A leucine in a helix of the conjugal transfer protein TrbM, from Enterobacterales, lies at the centre of the site described here. All three CDR loops of the starting binder, a 124-residue nanobody (VHH), meet on its side chain.

Target sequence: MNNKFLTALLMSILAFSSTYAVADDSDPSVINQSVDANDPCTVFLCMAGKVRGETPSECSGPNKTFFKIVKKKKGKFKPSQTFDARKAFLGNCPSADPKEVSKILSKFGKVR

Starting nanobody sequence: QVQLVESGGGLVQAGDSLRVSCAGSGFHIGIYALGWFRQAPGKEREFVASISWNGIPNYADSVRGRFTISRDNAESMMYLQMNSLKPEDTAVYYCAAAFTASPRPMLPSEAKYWGQGTQVTVSS

Co-folded model of the target and the binder:
């Protein structure tokens, strides 16, 4: 009896899963979760969390995207140009709070 | 100290409206997904609504069209406007916060912070 009710509640969870599975035909998630790893808003969120010590596993890819933004000249790392490139990338997220962008760049904008 | 505190619960008649609120303190609410769950006596806690960090809402089928979730990051607040209340909406309502990039409905297992709950009672 208890298992039958739990099964019915799991069918409700499957309804959420179908919403989840339908990251739907208008969603930019054409392939899989790796598309989210390059999205500027996803990268912003994950890096805002990293400033605060939040490092959930779904942020591994987005964090890599941020740190892969590097500027070099003749093989030499260019911190100021890297900062500017990372700022420009996060600026592609209209919903990113400018104060939080500043915190991210203050801590991680010039490091590789 | 991180806290989520619900308020605005009470006793109302079927068909009435009620707004419950969730105040966050001790963390940056604006980078969290937020959600409402409810638990009636003798039942398991169930999803009601969630709103992503950037404002994408989701609703349980049982409340869709009657309830509206919203957030005010500047005031560190989340709200649930409950219209056309029914006796089956009677429950303790809990707010929750999860650090997730997902715009999908919040899972209870994703929630890092929970409030203590506010009682909503709808008499017929």
């Amino acid at each position: 009896m208890n298992n039958k009710f739990l099964t019915a509640l799991l069918m409700s969870i499957l309804a959420f899963s179908s919403t989840y599975a339908v990251a739907d035909d208008s969603d930019p998630s054409v392939i899989n979760q790796s598309v989210d790893a390059n999205d500027p808003c996803t990268v912003f969120l994950c890096m805002a969390g990293k400033v605060r010590g939040e490092t959930p596993s779904e942020c591994s890819g987005p964090n890599k995207t941020f740190f892969k933004i590097v500027k070099k000249k003749k093989g030499k790392f260019k911190p100021s140009q890297t900062f500017d490139a990372r700022k420009a990338f996060l600026g592609n997220c209209p919903s990113a709070d400018p104060k939080e962008v500043s915190k991210i760049l203050s801590k991680f904008g010039k490091v590789r | 100290q991180v806290q989520l505190v619900e308020s605005g619960g009470g006793l109302v008649q079927a068909g009435d409206s009620l707004r419950v609120s969730c105040a966050g303190s001790g963390f940056h609410i604006g980078i969290y997904a937020l959600g409402w769950f409810r638990q009636a006596p003798g039942k398991e806690r169930e999803f009601v609504a969630s709103i992503s960090w950037n404002g994408i809402p989701n609703y349980a089928d049982s409340v869709r069209g009657r309830f509206t979730i919203s957030r005010d990051n500047a005031e560190s607040m989340m709200y649930l406007q409950m219209n056309s209340l029914k006796p089956e909406d009677t429950a303790v309502y809990y707010c929750a916060a999860a650090f997730t990039a997902s715009p999908r409905p919040m899972l209870p297992s994703e929630a890092k912070y929970w409030g203590q709950g506010t009682q909503v009672t709808v008499s017929s």

Every structure and outcome below comes from a prediction model, and no binding has been measured. Residues are numbered sequentially along each chain, not by an antibody scheme.

The leucine is target Leu45. In the starting model, binder Ile31 (CDR1) rests on it and on Ala48, while binder Trp53 (CDR2) covers it along with Phe44 and Ser95. From CDR3, Phe99 and Ala101 also reach it. At the polar edge, binder His28 lies against target Arg52, and binder Tyr32 hydrogen-bonds to target Glu54. Each variant is built on the incumbent, the best design so far, and compared with it.

## Variant 1: F99V

For the F99V variant, in CDR3, the predicted binding affinity declines. Binder Phe99 spreads over target Leu45, Cys46, Gly49, Pro56 and Cys59, whereas Val99 only grazes Thr42 and Leu45, and the pose shifts. Valine is hydrophobic too, but it is probably too short to cover this broad, largely nonpolar patch. The starting design remains the incumbent.

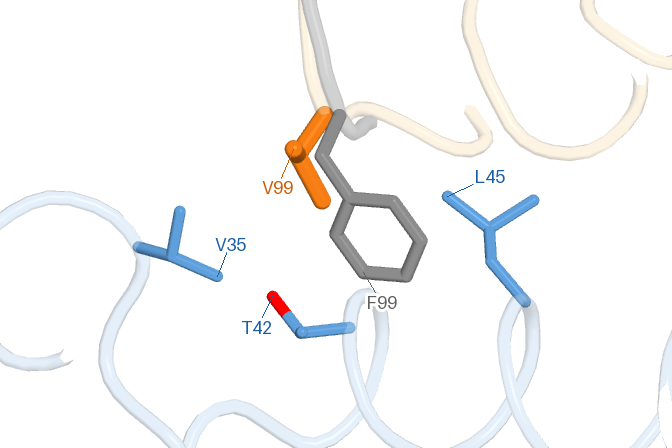
F99V near target Val35, Thr42 and Leu45, with the old binder laid onto the new pose, the old side chain gray, the new one orange and target residues blue. In every panel, a dashed line is a polar contact in that particular model; the text follows the consensus of the predictions, so the two can differ.

## Variant 2: H28Y

The H28Y variant, in CDR1, has been scored against the incumbent, and its predicted binding is judged far better. Binder Tyr28 lies against target Arg52, as the histidine did, and its backbone now hydrogen-bonds to target Glu54. The pose shifts and contacts appear elsewhere: binder Ile31 reaches Gly49, Trp53 reaches Cys93, and Lys112 in CDR3 forms a salt bridge with Glu58.

A tyrosine ring offers a broad face to arginine's flat, charged end, which may help seat the whole nanobody. The new hydrogen bond uses the backbone, so it seems to reflect loop placement and not the hydroxyl group. H28Y is carried forward.

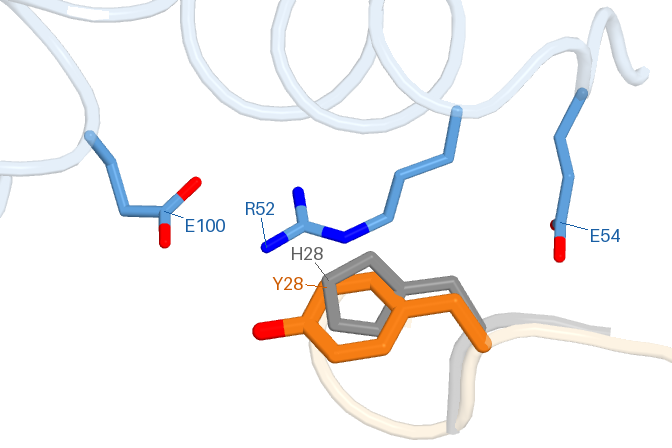
H28Y with target Arg52, Glu54 and Glu100, the old binder laid onto the new pose.

## Variant 3: Y28H and F99N

Y28H with F99N in the binder, when compared with the incumbent, produces much looser predicted binding. In the incumbent, Tyr28 engages target Arg52 and Glu54, and Phe99 covers Val35, Leu45, Cys46, Glu58 and Cys59. The variant has no reliable pose from which to read new contacts.

A small, polar asparagine looks ill suited to the patch under Phe99. However, returning to His28 already gives up the previous gain, so the cost of F99N cannot be separated out. Neither replacement is kept.

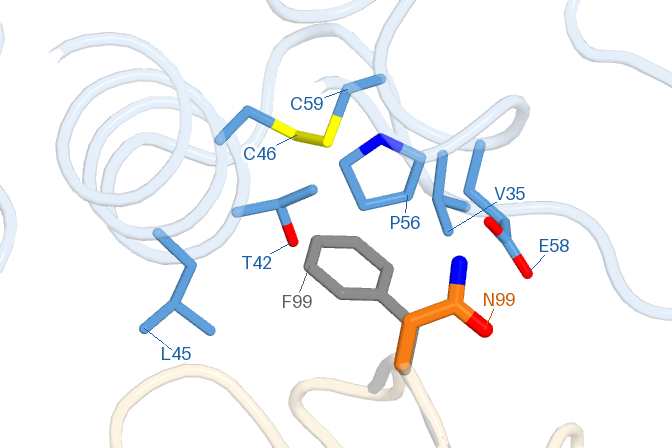
F99N with target residues including Val35, Leu45, Cys46, Glu58 and Cys59, the variant laid onto the earlier design's pose.

## Variant 4: F27P

For the F27P variant, in CDR1, the predicted affinity falls sharply. Binder Phe27 only brushes target Glu54, and Pro27 brushes Arg52 from a different pose. Such marginal contacts do not explain the loss. The phenylalanine may support the loop from within, and proline both removes that bulk and restricts the backbone next to Tyr28. Phe27 stays.

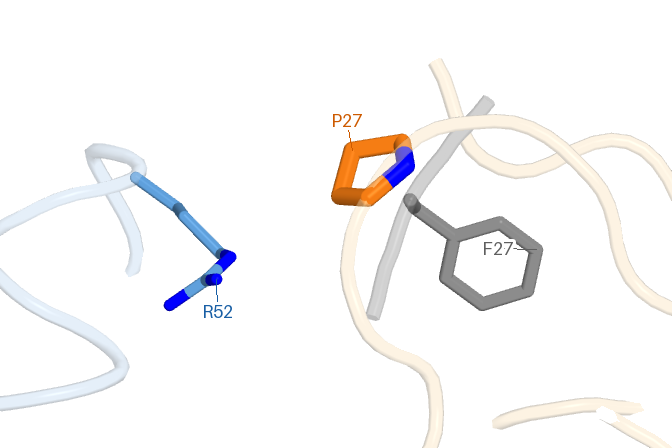
F27P near target Arg52, with the old binder laid onto the new pose.

## Variant 5: F27L and Y28H

The variant combining F27L and Y28H has been scored against the incumbent, and its predicted binding is judged far worse. Binder Leu27 loses the phenylalanine's light touch on target Glu54 and finds no stable partner. His28 still lies on Arg52 but lacks the backbone hydrogen bond to Glu54, and the nanobody docks differently.

Contact with the arginine is apparently not enough by itself. Since losing Tyr28 could account for the drop, this variant says little about leucine at position 27. Both replacements are discarded.

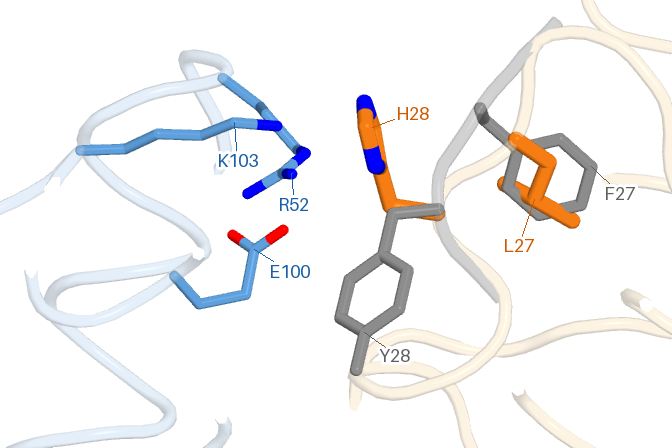
F27L and Y28H with target Arg52, Glu100 and Lys103, the old binder laid onto the new pose.

## Variant 6: G30R and I31L

G30R with I31L in CDR1 produces much looser predicted binding than the incumbent. Binder Gly30 just skims target Leu45, and Ile31 sits against Leu45, Ala48 and Gly49. After the replacements, the model cannot place the nanobody with confidence.

The small target residues Ala48 and Gly49 allow a close approach to the helix. A long, charged arginine could crowd that approach, and leucine's different branching could spoil the fit. Either or both may be responsible, and neither is kept.

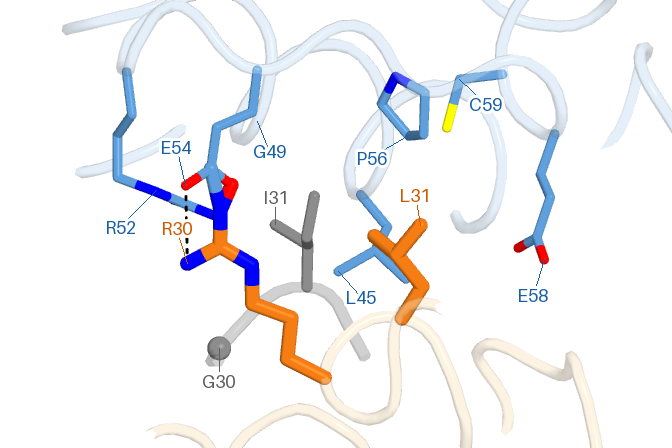
G30R and I31L with target residues including Leu45, Gly49, Arg52 and Glu54.

## Variant 7: P57T

For the P57T variant, in CDR2, the predicted affinity holds steady. Neither proline nor threonine at this binder position makes lasting contact with the target, although the pose shifts. The loop seems not to depend on proline's rigidity here. The incumbent is unchanged.

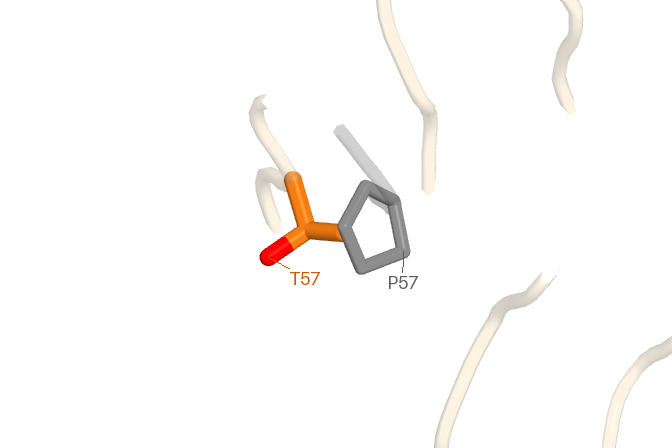
P57T, with no target residue close enough to be drawn.

## Variant 8: A111I

The A111I variant, in CDR3, has been scored against the incumbent, and its predicted binding is judged about equivalent. Binder position 111 has no consistent target contact before or after, so the added hydrophobic bulk has nothing to cover. Elsewhere, binder Tyr32 gains a hydrogen bond to target Glu54 and Lys112 settles against Glu58, with no clear benefit. Ala111 stays.

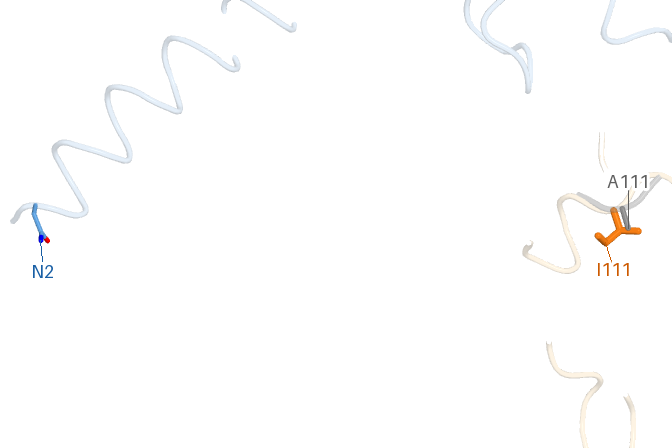
A111I with target Asn2.

## Variant 9: Y32L

Y32L in the binder's CDR1, when compared with the incumbent, produces far weaker predicted binding. Tyr32 lies only lightly against target Glu54 and Pro56, yet with Leu32 no dependable pose emerges. The direct contacts are too slight to explain this. The ring may brace the neighbouring binding loops, or its hydroxyl may suit the polar edge of the site in a way leucine cannot. Tyr32 is retained.

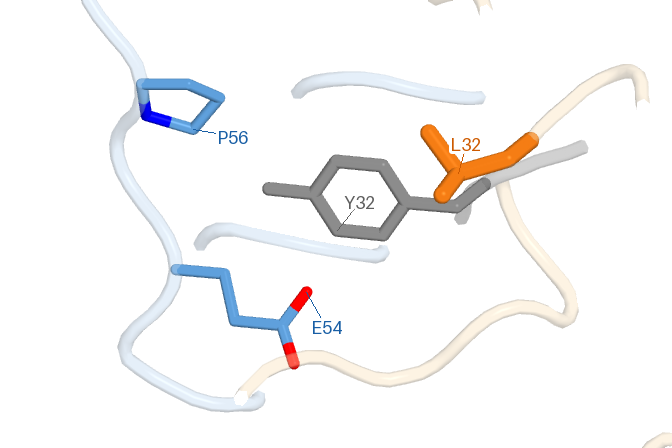
Y32L with target Glu54 and Pro56.

## Variant 10: A101I and P108F

For the variant with A101I and P108F, both in CDR3, the predicted affinity is about unchanged. Binder Ala101 grazes target Asp39, Cys41, Thr42 and Leu45. In a shifted pose, Ile101 lies on Val35, Leu45, Cys46, Glu58 and Cys59, the patch that Phe99 covers in the incumbent. Position 108 has no stable contact as either residue.

Binder Tyr28 gains a hydrogen bond to target Asp97 and contact with Glu100, but loses its backbone bond to Glu54. Ile31 trades Gly49 for Arg52, and Trp53 leaves Cys93. The gains and losses appear to cancel, and neither replacement is adopted.

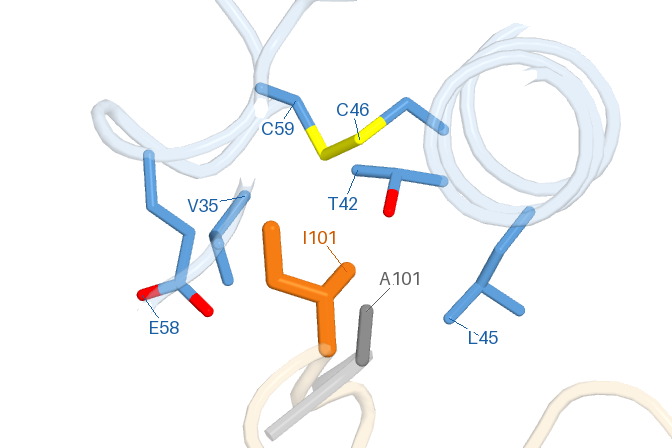
A101I with target Val35, Thr42, Leu45, Cys46, Glu58 and Cys59, the old binder laid onto the new pose.

## Variant 11: Y28G

The Y28G variant has been scored against the incumbent, and its predicted binding is judged much worse. Binder Gly28 loses both the contact with target Arg52 and the backbone hydrogen bond to Glu54, which it now merely brushes. As the pose shifts, binder Ile31 comes off Ala48 and Gly49, and Trp53 comes off Cys41.

Trp53 picks up target Ala48 and Glu100, and Tyr32 hydrogen-bonds to Glu58, but these do not compensate. Glycine could in principle make the same backbone bond, which suggests that the tyrosine side chain holds the loop in place for it. Tyr28 stays.

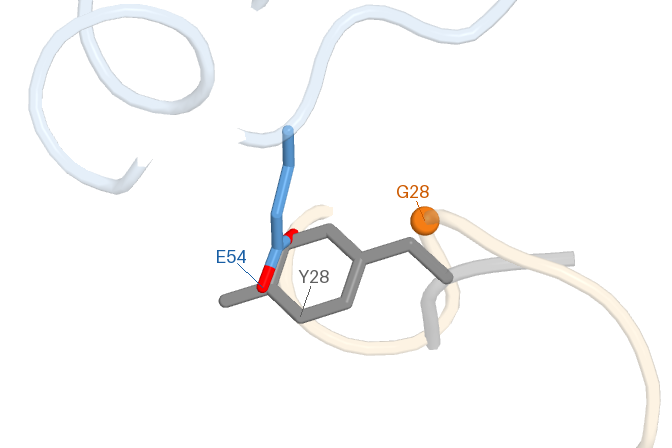
Y28G near target Glu54, with the old binder laid onto the new pose.

## Variant 12: N54D and S109T

N54D in CDR2 with S109T in CDR3, when compared with the incumbent, produces tighter predicted binding. Binder Asp54 touches and hydrogen-bonds to target Ser95, just as the asparagine did, while position 109 remains without a steady partner. Elsewhere, binder Ala101 settles onto target Cys41 and Lys112 onto Glu58.

A carboxylate can be a stronger hydrogen-bond acceptor than an amide, so aspartate may suit the serine better. That is an inference, since the contacts at both positions are unchanged and this variant does not separate the replacements. Both are carried forward.

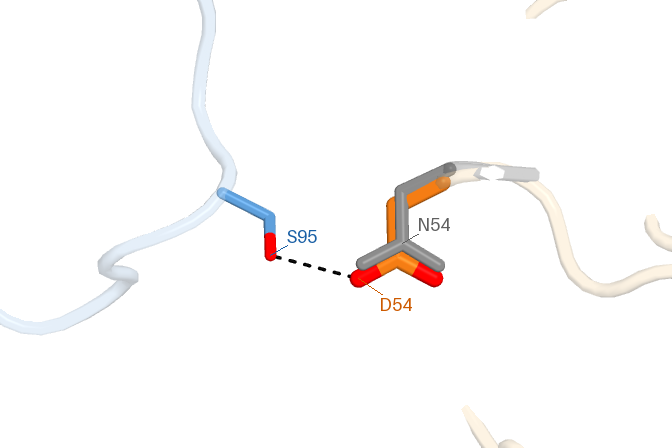
N54D with target Ser95.

## Variant 13: P108E

For the P108E variant, in CDR3, the predicted affinity stays level. Neither residue at binder position 108 engages the target, so the new charge probably faces solvent. Binder Lys112 loses its close packing against target Glu58 at no evident cost. The replacement is not kept.

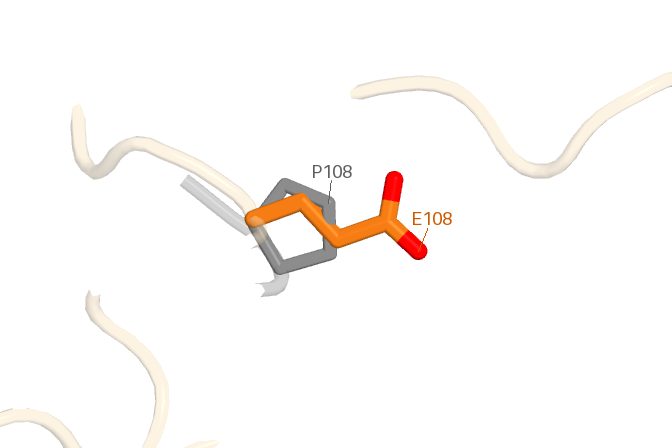
P108E, with no target residue near enough to be drawn.

## Variant 14: L107S and T109S

The variant with L107S and T109S, both in CDR3, has been scored against the incumbent, and its predicted binding is judged comparable. Neither binder position holds a target contact before or after. Undoing S109T carries no apparent penalty, which points to Asp54 as the source of the earlier gain, unless L107S masks a loss. The incumbent stands.

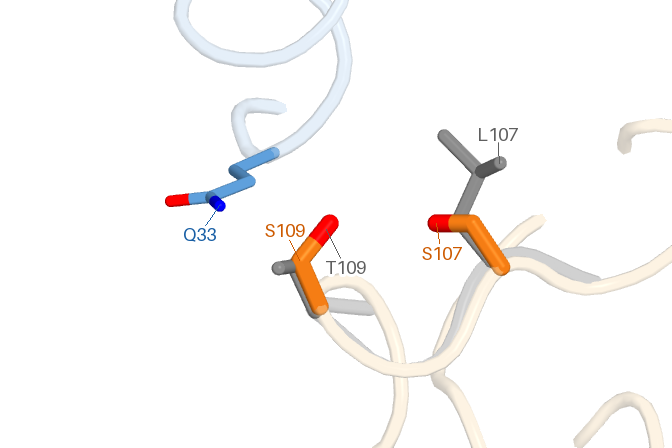
L107S and T109S with target Gln33.

## Variant 15: Y28L

Y28L in the binder, when compared with the incumbent, produces much looser predicted binding. Leu28 rests on target Glu54, without tyrosine's contact with Arg52 or its backbone hydrogen bond. The pose shifts, and binder Trp53 loses target Cys41 and Cys93.

Hydrophobic bulk alone seems insufficient. Together with the histidine and glycine results, this suggests that the position needs a large, flat ring against the arginine. Tyr28 is retained.

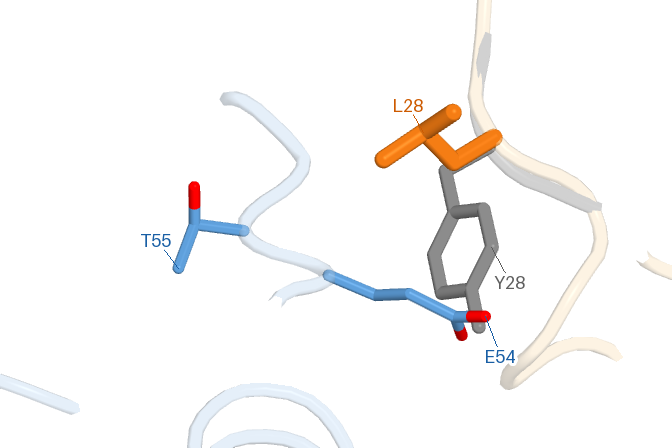
Y28L with target Glu54 and Thr55, the old binder laid onto the new pose.

## Variant 16: L107S

For the L107S variant, the predicted affinity holds steady. Binder position 107 makes no lasting target contact as leucine or as serine. Because this replacement is neutral alone, it probably masked nothing in variant 14, which strengthens the case for Asp54 over Thr109. It is not adopted.

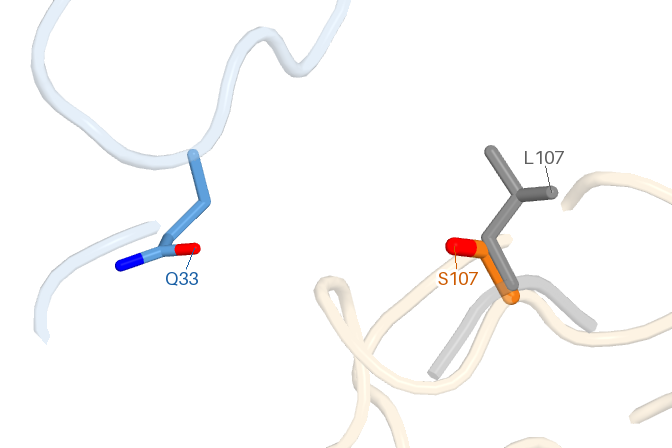
L107S with target Gln33.

## The overall best design

The best design is variant 12, which differs from the start by H28Y, N54D and S109T. It is predicted to bind far better than the starting nanobody, and its interface is modelled with confidence.

Final nanobody sequence: QVQLVESGGGLVQAGDSLRVSCAGSGFYIGIYALGWFRQAPGKEREFVASISWDGIPNYADSVRGRFTISRDNAESMMYLQMNSLKPEDTAVYYCAAAFTASPRPMLPTEAKYWGQGTQVTVSS

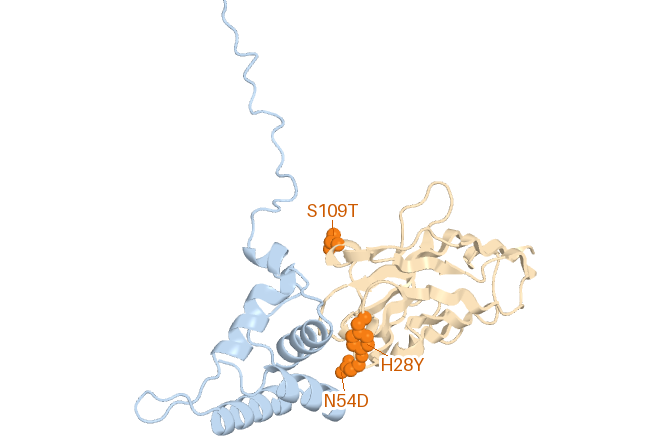
The whole final complex, with the target pale blue, the binder pale orange and the side chains that differ from the start as orange spheres.

## What TrbM wants from a binder

The predictions favor hydrophobic coverage around target Leu45. Binder Phe99 supplies a large ring across Val35, Leu45, Cys46, Glu58 and Cys59, and Ile31 fits against Leu45, Ala48 and Gly49. Trp53 spans Cys41, Phe44, Leu45, Cys93 and Ser95, with Ala101 also on Cys41.

At the edges, the predictions most clearly favor tyrosine at binder position 28, lying on target Arg52 with its backbone bonded to Glu54. They probably also favor aspartate at binder position 54, paired with Ser95. Binder Lys112 supplies a positive charge opposite Glu58, although it, like Trp53, is never replaced here.

Replacements to avoid, on these predictions, are histidine, glycine or leucine at binder position 28, valine at 99, proline at 27, leucine at 32, and the pairing of Arg30 with Leu31. Phe27 and Tyr32 seem worth keeping despite their light contacts. Binder positions 57, 107, 108, 109 and 111 make no steady contact with the target and appear to tolerate the changes tried, with little to gain from them.